# Side-chain changes in a minibinder against YhbS

The target is the putative N-acetyltransferase YhbS from Alphaproteobacteria.

Target sequence: MHDISISSATNDDASSLAAIRVVAMRPSLEAVGRFDPDRARKRFLETYDPRDTQIVRDGEDLVGFYVVRIRPDHLYLDHVYIHPTHQGRGLGRNIVWSVQDQAREMALPLRLLALRGSPANDFYLSCGFVLEKSDDLDNYYTWQP

Starting binder sequence: NLTKKEKKAKKEKEFAKNEKEAMKLLSKDEKEIYMKGKGGTKKEMLEALKKLAKMNPEARVLALKMHRILKQM

Computed backbone of the complex, before any changes:
Amino acid sequence: MHDISISSATNDDASSLAAIRVVAMRPSLEAVGRFDPDRARKRFLETYDPRDTQIVRDGEDLVGFYVVRIRPDHLYLDHVYIHPTHQGRGLGRNIVWSVQDQAREMALPLRLLALRGSPANDFYLSCGFVLEKSDDLDNYYTWQP
Amino acid sequence: NLTKKEKKAKKEKEFAKNEKEAMKLLSKDEKEIYMKGKGGTKKEMLEALKKLAKMNPEARVLALKMHRILKQM
Repeated sequence: MHDISISSATNDDASSLAAIRVVAMRPSLEAVGRFDPDRARKRFLETYDPRDTQIVRDGEDLVGFYVVRIRPDHLYLDHVYIHPTHQGRGLGRNIVWSVQDQAREMALPLRLLALRGSPANDFYLSCGFVLEKSDDLDNYYTWQP
Repeated sequence: NLTKKEKKAKKEKEFAKNEKEAMKLLSKDEKEIYMKGKGGTKKEMLEALKKLAKMNPEARVLALKMHRILKQM
């Protein structure tokens, strides 16, 4: 029925992924008074590494992407984007399970941030993440294999 | 848009770059572990890379990046 595929991003994807990230984060950042599209684009591009980035497609359509960074003592899930037409259909859970499997294989914890007050917090708690700390903007989560 | 063959070639090139940098950081005994894994199956190479990541903090990120690349191939 759906032809879901996952593949590594390329350098040519940088600009389009940055634009998607900025649009996707706008409502959450506006709610806390921190939306600056130029800064958001710049922050994404400064850390963009296609080798860390996976694109999720349904046929030819981009329906998601996510970034997994390897740090010396943990994996970091930096971004998860799911197109609204595919939200609530288990794609996010499948992505997290895939990254948790990767973390388990490497025997490293998996870390991420979620904006305080967003629905992502309940989602990551349901996936077995544990709240480590908070700052003004974010909750910091860790999952131990 | 890259073909499957071109994507694989890019991963092989990335693996080789990480290998070159990792070899600068591995001790003699660690190089022996690496070469034994490289001479074995994919599973044996993956296990060698995990072992090296535990043994050598300086090479850890490179070894884990190589592990990820190999899993994707």

Every structure and outcome here is computed, and none comes from measurement.

## Arg68Asp

Binder Arg68, in helix 4, forms a salt bridge with target Asp52, hydrogen bonds to the target's Val68 backbone and rests against its Ile70. Following Arg68Asp, the binder is predicted to bind more weakly. The mutant cannot be placed reliably, probably because aspartate is too short for these contacts and repels Asp52. The starting design remains the parent sequence, the best so far.

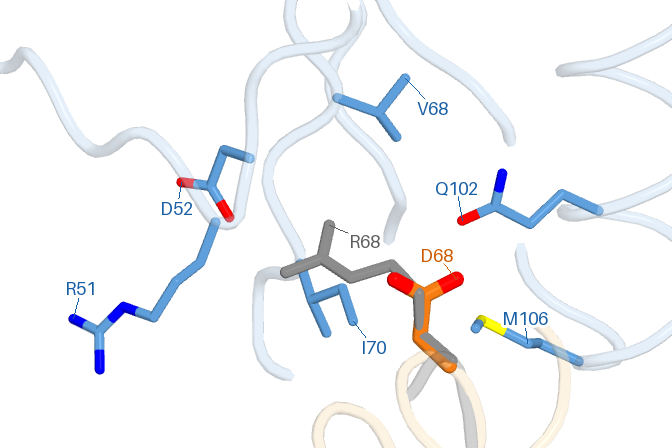
Arg68Asp overlaid on the parent's pose, with the old side chain gray, the new one orange and target residues, including Asp52, Val68 and Ile70, blue. Here and below, any dashes link polar atoms that lie close in one sampled model; the description keeps to bonds found in a majority of the models.

## Lys7Gln

Binder Lys7, in helix 1, only grazes target Ser7. Once Lys7Gln is adopted, the binder is expected to bind far more tightly. Glutamine makes the same faint contact, so the contacts do not explain the gain. This mutant becomes the parent sequence.

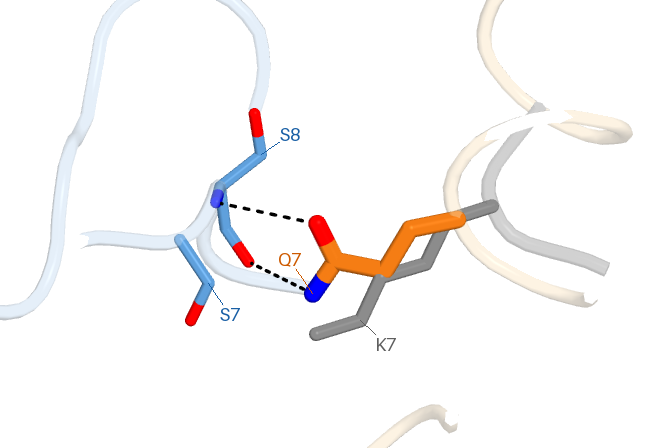
Lys7Gln with target Ser7 and Ser8.

## Lys17Glu

Binder Lys17, in helix 1, has no lasting contact with the target. For predicted binding, Lys17Glu is beneficial. Glutamate forms a salt bridge with target Arg51, suggesting that a negative charge suits this neighborhood better than a positive one. The change is carried forward.

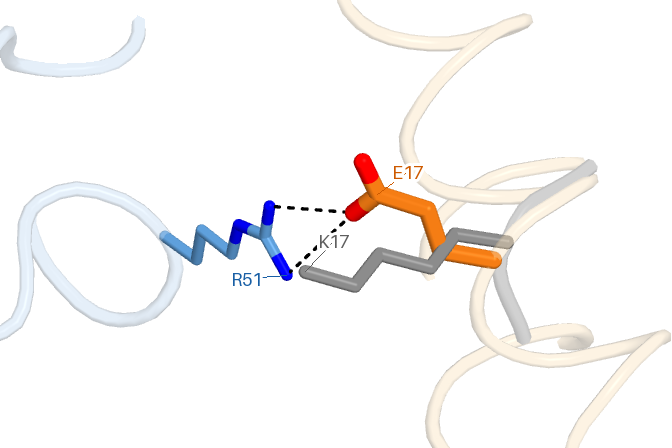
Lys17Glu with target Arg51.

## Leu64Pro

Binder Leu64, in helix 4, lies against the hydrophobic target residues Ile70 and Met106. With Leu64Pro installed, the design is predicted to be a far inferior binder. No dependable binding mode emerges. Losing leucine's fit is a likely cause, and proline may also distort the helix. Leucine stays.

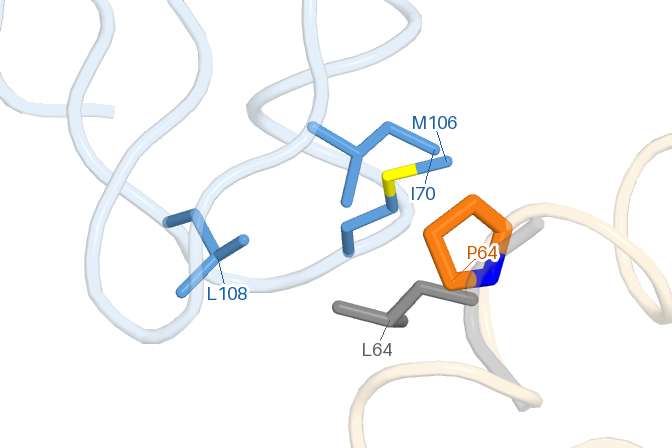
Leu64Pro overlaid on the parent's pose, with target Ile70, Met106 and Leu108.

## Asn1Tyr

Binder Asn1, in the terminal loop, hydrogen bonds to target Arg57. Versus the parent sequence, Asn1Tyr is predicted to bind about equally well. Tyrosine leans against Arg57, and binder Gln7 gains a hydrogen bond to the target's Ser8 backbone. The new contacts may simply offset the lost bond. The change is not kept.

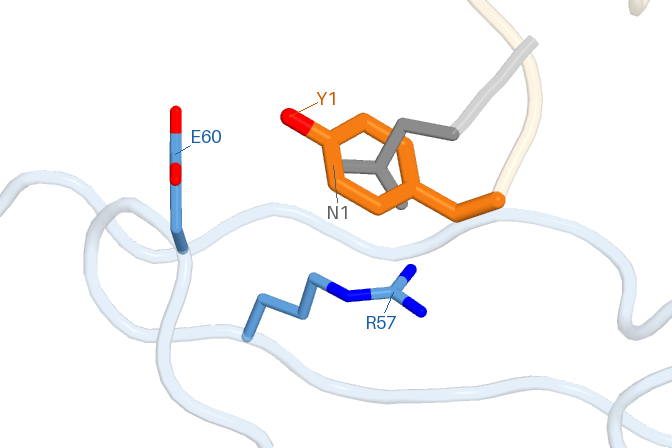
Asn1Tyr with target Arg57 and Glu60.

## Val61Ile

Binder Val61, in helix 4, sits against target Arg71 and Pro72. Judged against the parent sequence, Val61Ile confers greatly diminished predicted binding. Isoleucine keeps only the Pro72 contact, the binder shifts, and its Asn1 loses the hydrogen bond to target Arg57. The site seems too snug for even one extra carbon. Valine is retained.

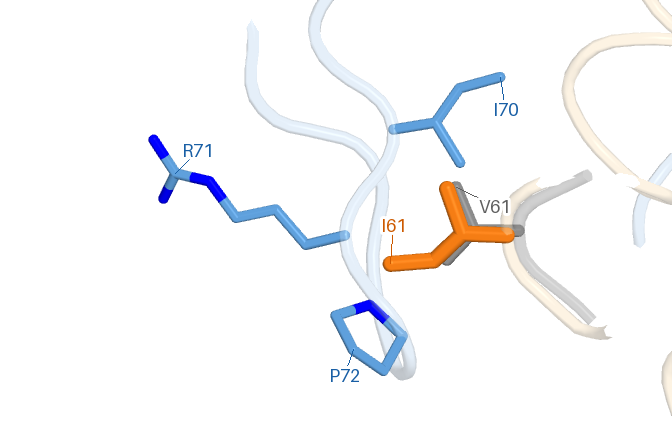
Val61Ile with target Ile70, Arg71 and Pro72.

## Leu64Met

Methionine, also hydrophobic, replaces binder Leu64, which contacts target Ile70 and Met106. Following Leu64Met, the binder is predicted to bind far more weakly, and its placement becomes uncertain. Methionine suits helices, so the losses with both it and proline suggest that this patch needs leucine's branched shape. The parent sequence stands.

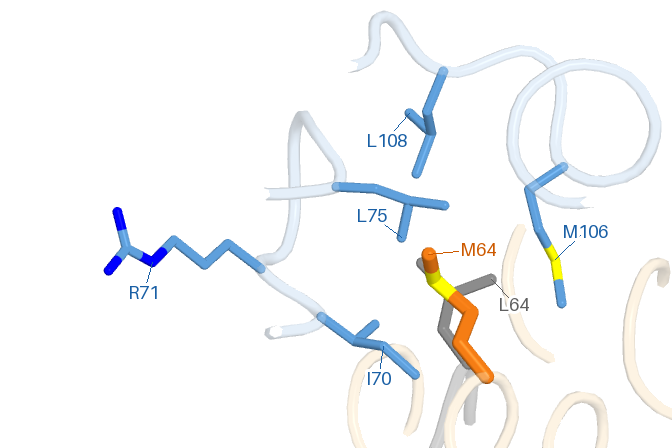
Leu64Met with target Ile70, Met106 and their neighbors.

## Val61Trp

Tryptophan replaces binder Val61, which touches target Arg71 and Pro72. Once this change is made, the binder is expected to bind far more loosely. It finds no convincing position on the target. As with isoleucine, the likely cause is excess bulk. The change is discarded.

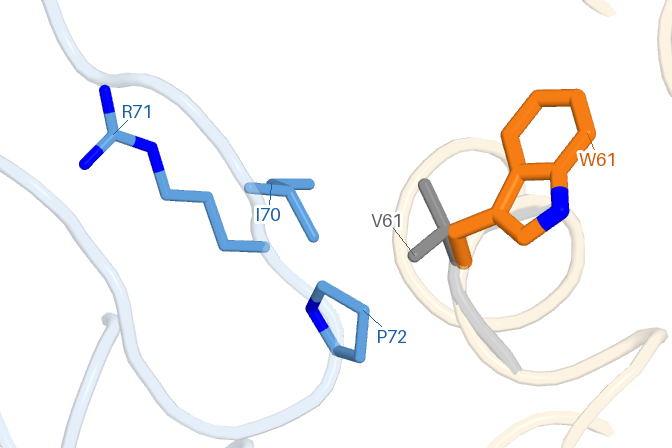
Val61Trp overlaid on the parent's pose, with target Ile70, Arg71 and Pro72.

## Arg68Tyr

Tyrosine replaces binder Arg68, the partner of target Asp52, Val68 and Ile70. For predicted binding, Arg68Tyr is severely detrimental. The mutant's bound arrangement is poorly defined. Neither tyrosine nor aspartate can form a salt bridge with Asp52, so arginine's charge and reach probably both matter. Arginine stays.

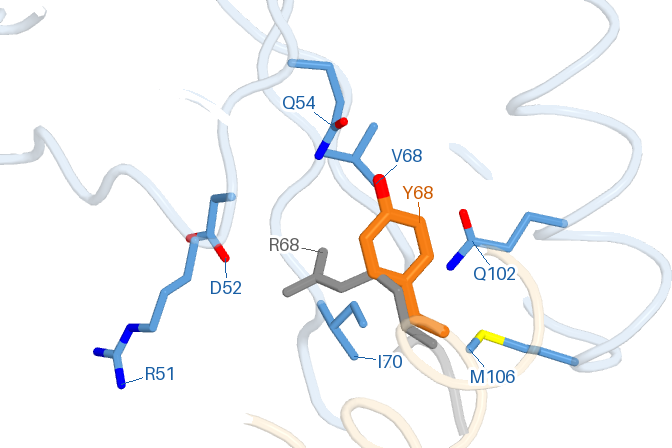
Arg68Tyr with target residues including Asp52, Val68 and Ile70.

## Lys71Asn

Binder Lys71, near the end of helix 4, forms a salt bridge with target Glu105. With Lys71Asn installed, the design is predicted to be a roughly equivalent binder. Asparagine hardly reaches Glu105, while binder His67 settles against that residue. The bridge appears dispensable, but the parent sequence is unchanged.

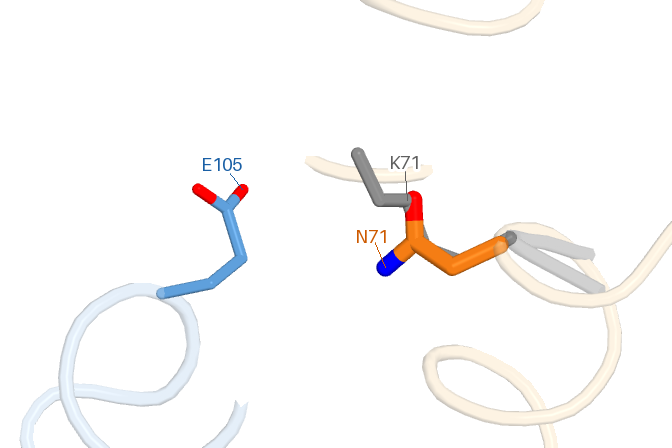
Lys71Asn with target Glu105.

## Arg60Tyr

Binder Arg60, in helix 4, lies against target Pro72 and hydrogen bonds to its backbone. Versus the parent sequence, Arg60Tyr is predicted to be much the weaker binder. No trustworthy complex results, perhaps because a rigid ring cannot reach the backbone carbonyl as flexible arginine does. The change is dropped.

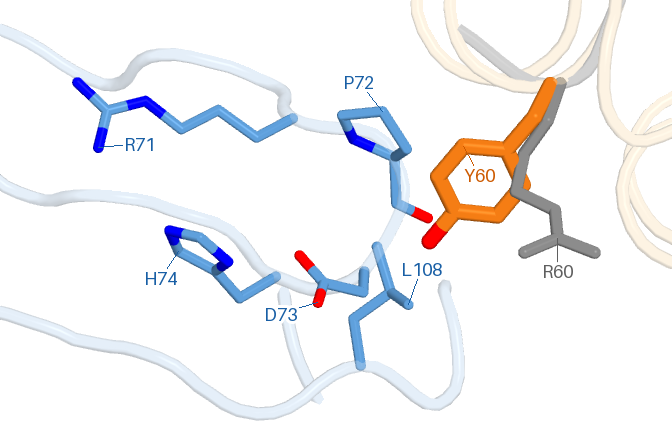
Arg60Tyr overlaid on the parent's pose, with target residues including Arg71, Pro72 and Asp73.

## Glu14Trp

Binder Glu14, in helix 1, rests against target Arg51. Judged against the parent sequence, Glu14Trp confers improved predicted binding. Tryptophan spans target Ser8, Pro50 and Arg51, and binder Lys10 gains a hydrogen bond to the Ser8 backbone. The broad ring probably helps by covering more surface. The change joins the parent sequence.

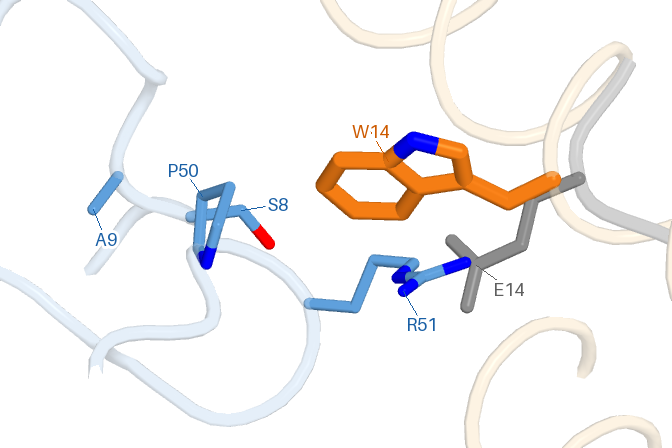
Glu14Trp with target Ser8, Ala9, Pro50 and Arg51.

## Gln7Lys

Binder Gln7 now hydrogen bonds to the target's Ser8 backbone, and this mutant restores the original lysine. Following Gln7Lys, the binder is predicted to bind more weakly. Lysine merely brushes target Ser7, and binder Lys10 also loses its bond to Ser8. Glutamine's amide seems the better partner for this strand, and it stays.

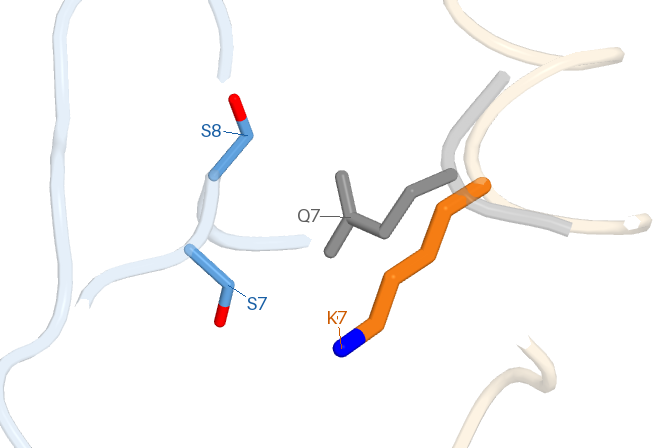
Gln7Lys with target Ser7 and Ser8.

## Lys10Met

Binder Lys10, in helix 1, hydrogen bonds to the backbone of target Ser8 and Ala9. Once Lys10Met is adopted, the binder is expected to bind more tightly. Methionine nestles against target Thr10, and binder Gln7 now presses against Ser8, although binder Lys11 loses its hydrogen bond there. Closer packing apparently outweighs the lost polar contacts. The change is kept.

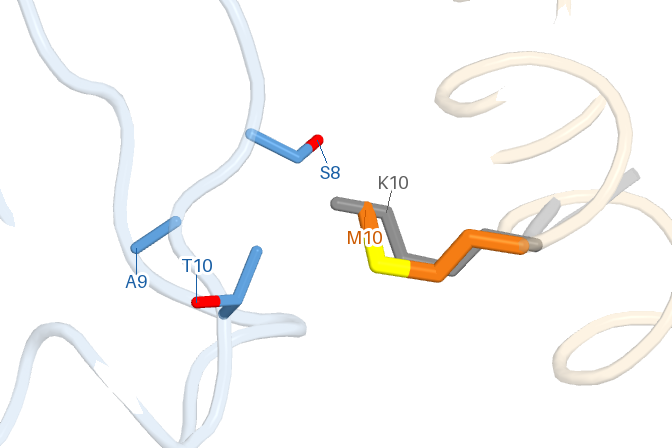
Lys10Met with target Ser8, Ala9 and Thr10.

## Met10Phe

Phenylalanine replaces binder Met10, which touches target Thr10. For predicted binding, Met10Phe is strongly detrimental. The ring also touches Thr10, so the contacts leave the loss unexplained, though methionine's flexibility may matter. Methionine remains.

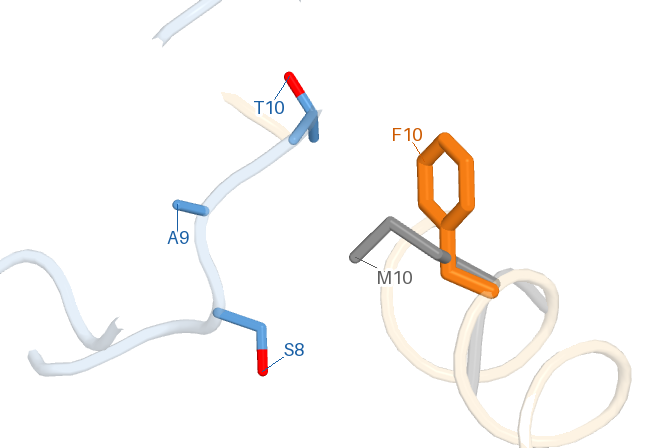
Met10Phe with target Ser8, Ala9 and Thr10.

## Lys71Thr

Threonine replaces binder Lys71, which pairs with target Glu105. With Lys71Thr installed, the design is expected to bind about as well as before. Threonine makes no persistent target contact. As with asparagine, this suggests that the salt bridge contributes little. The parent sequence keeps lysine.

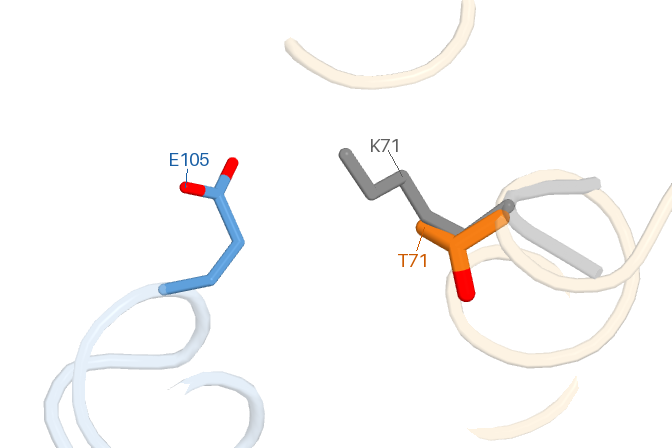
Lys71Thr with target Glu105.

## Lys65Phe

Binder Lys65, in helix 4, lies against target Ile70. Versus the parent sequence, Lys65Phe is predicted to be by far the weaker binder. The mutant has no reliable bound position. A ring may crowd a space that accepts lysine's slender chain, and the lost charge could also matter. Lysine is retained.

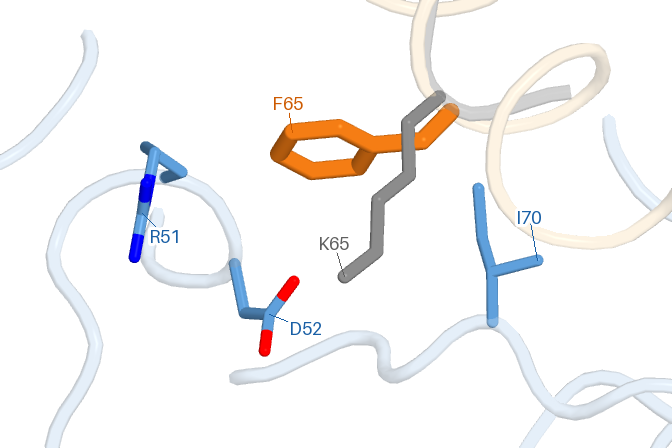
Lys65Phe overlaid on the parent's pose, with target Arg51, Asp52 and Ile70.

## Lys7Gln+Lys10Met+Glu14Trp+Lys17Glu

The best design carries these four changes, all in helix 1. It is predicted to bind far better than the starting design, and its interface is modelled with confidence.

Final binder sequence: NLTKKEQKAMKEKWFAENEKEAMKLLSKDEKEIYMKGKGGTKKEMLEALKKLAKMNPEARVLALKMHRILKQM

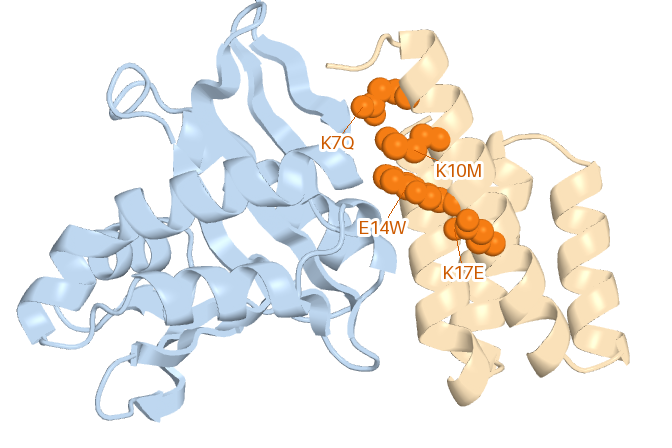
The final complex, with the target pale blue, the binder pale orange and the side chains that differ from the start as orange spheres.

## What the target wants from a binder

The predictions favor an interface anchored by binder helix 4. Arg68 supplies a long, positive side chain for target Asp52 and the nearby backbone, and Arg60 donates a hydrogen bond to the backbone of target Pro72. Compact Val61 meets the same proline, branched Leu64 covers target Ile70 and Met106, and slender Lys65 flanks that isoleucine.

On binder helix 1, they favor an amide at position 7 for the target's Ser8 backbone, a flexible hydrophobic chain at 10 for target Thr10, and a broad aromatic ring at 14 over target Ser8, Pro50 and Arg51. Glutamate is preferred to lysine at 17, although its salt bridge is not among the final design's contacts. Binder positions 1 and 71 tolerate the changes tried.

The predictions disfavor lysine at binder position 7, phenylalanine at 10, added bulk at 61, proline or methionine at 64, a negative charge at 68, and aromatic rings at 60, 65 or 68. Around target Ile70 and Pro72, even conservative changes can carry a large predicted cost.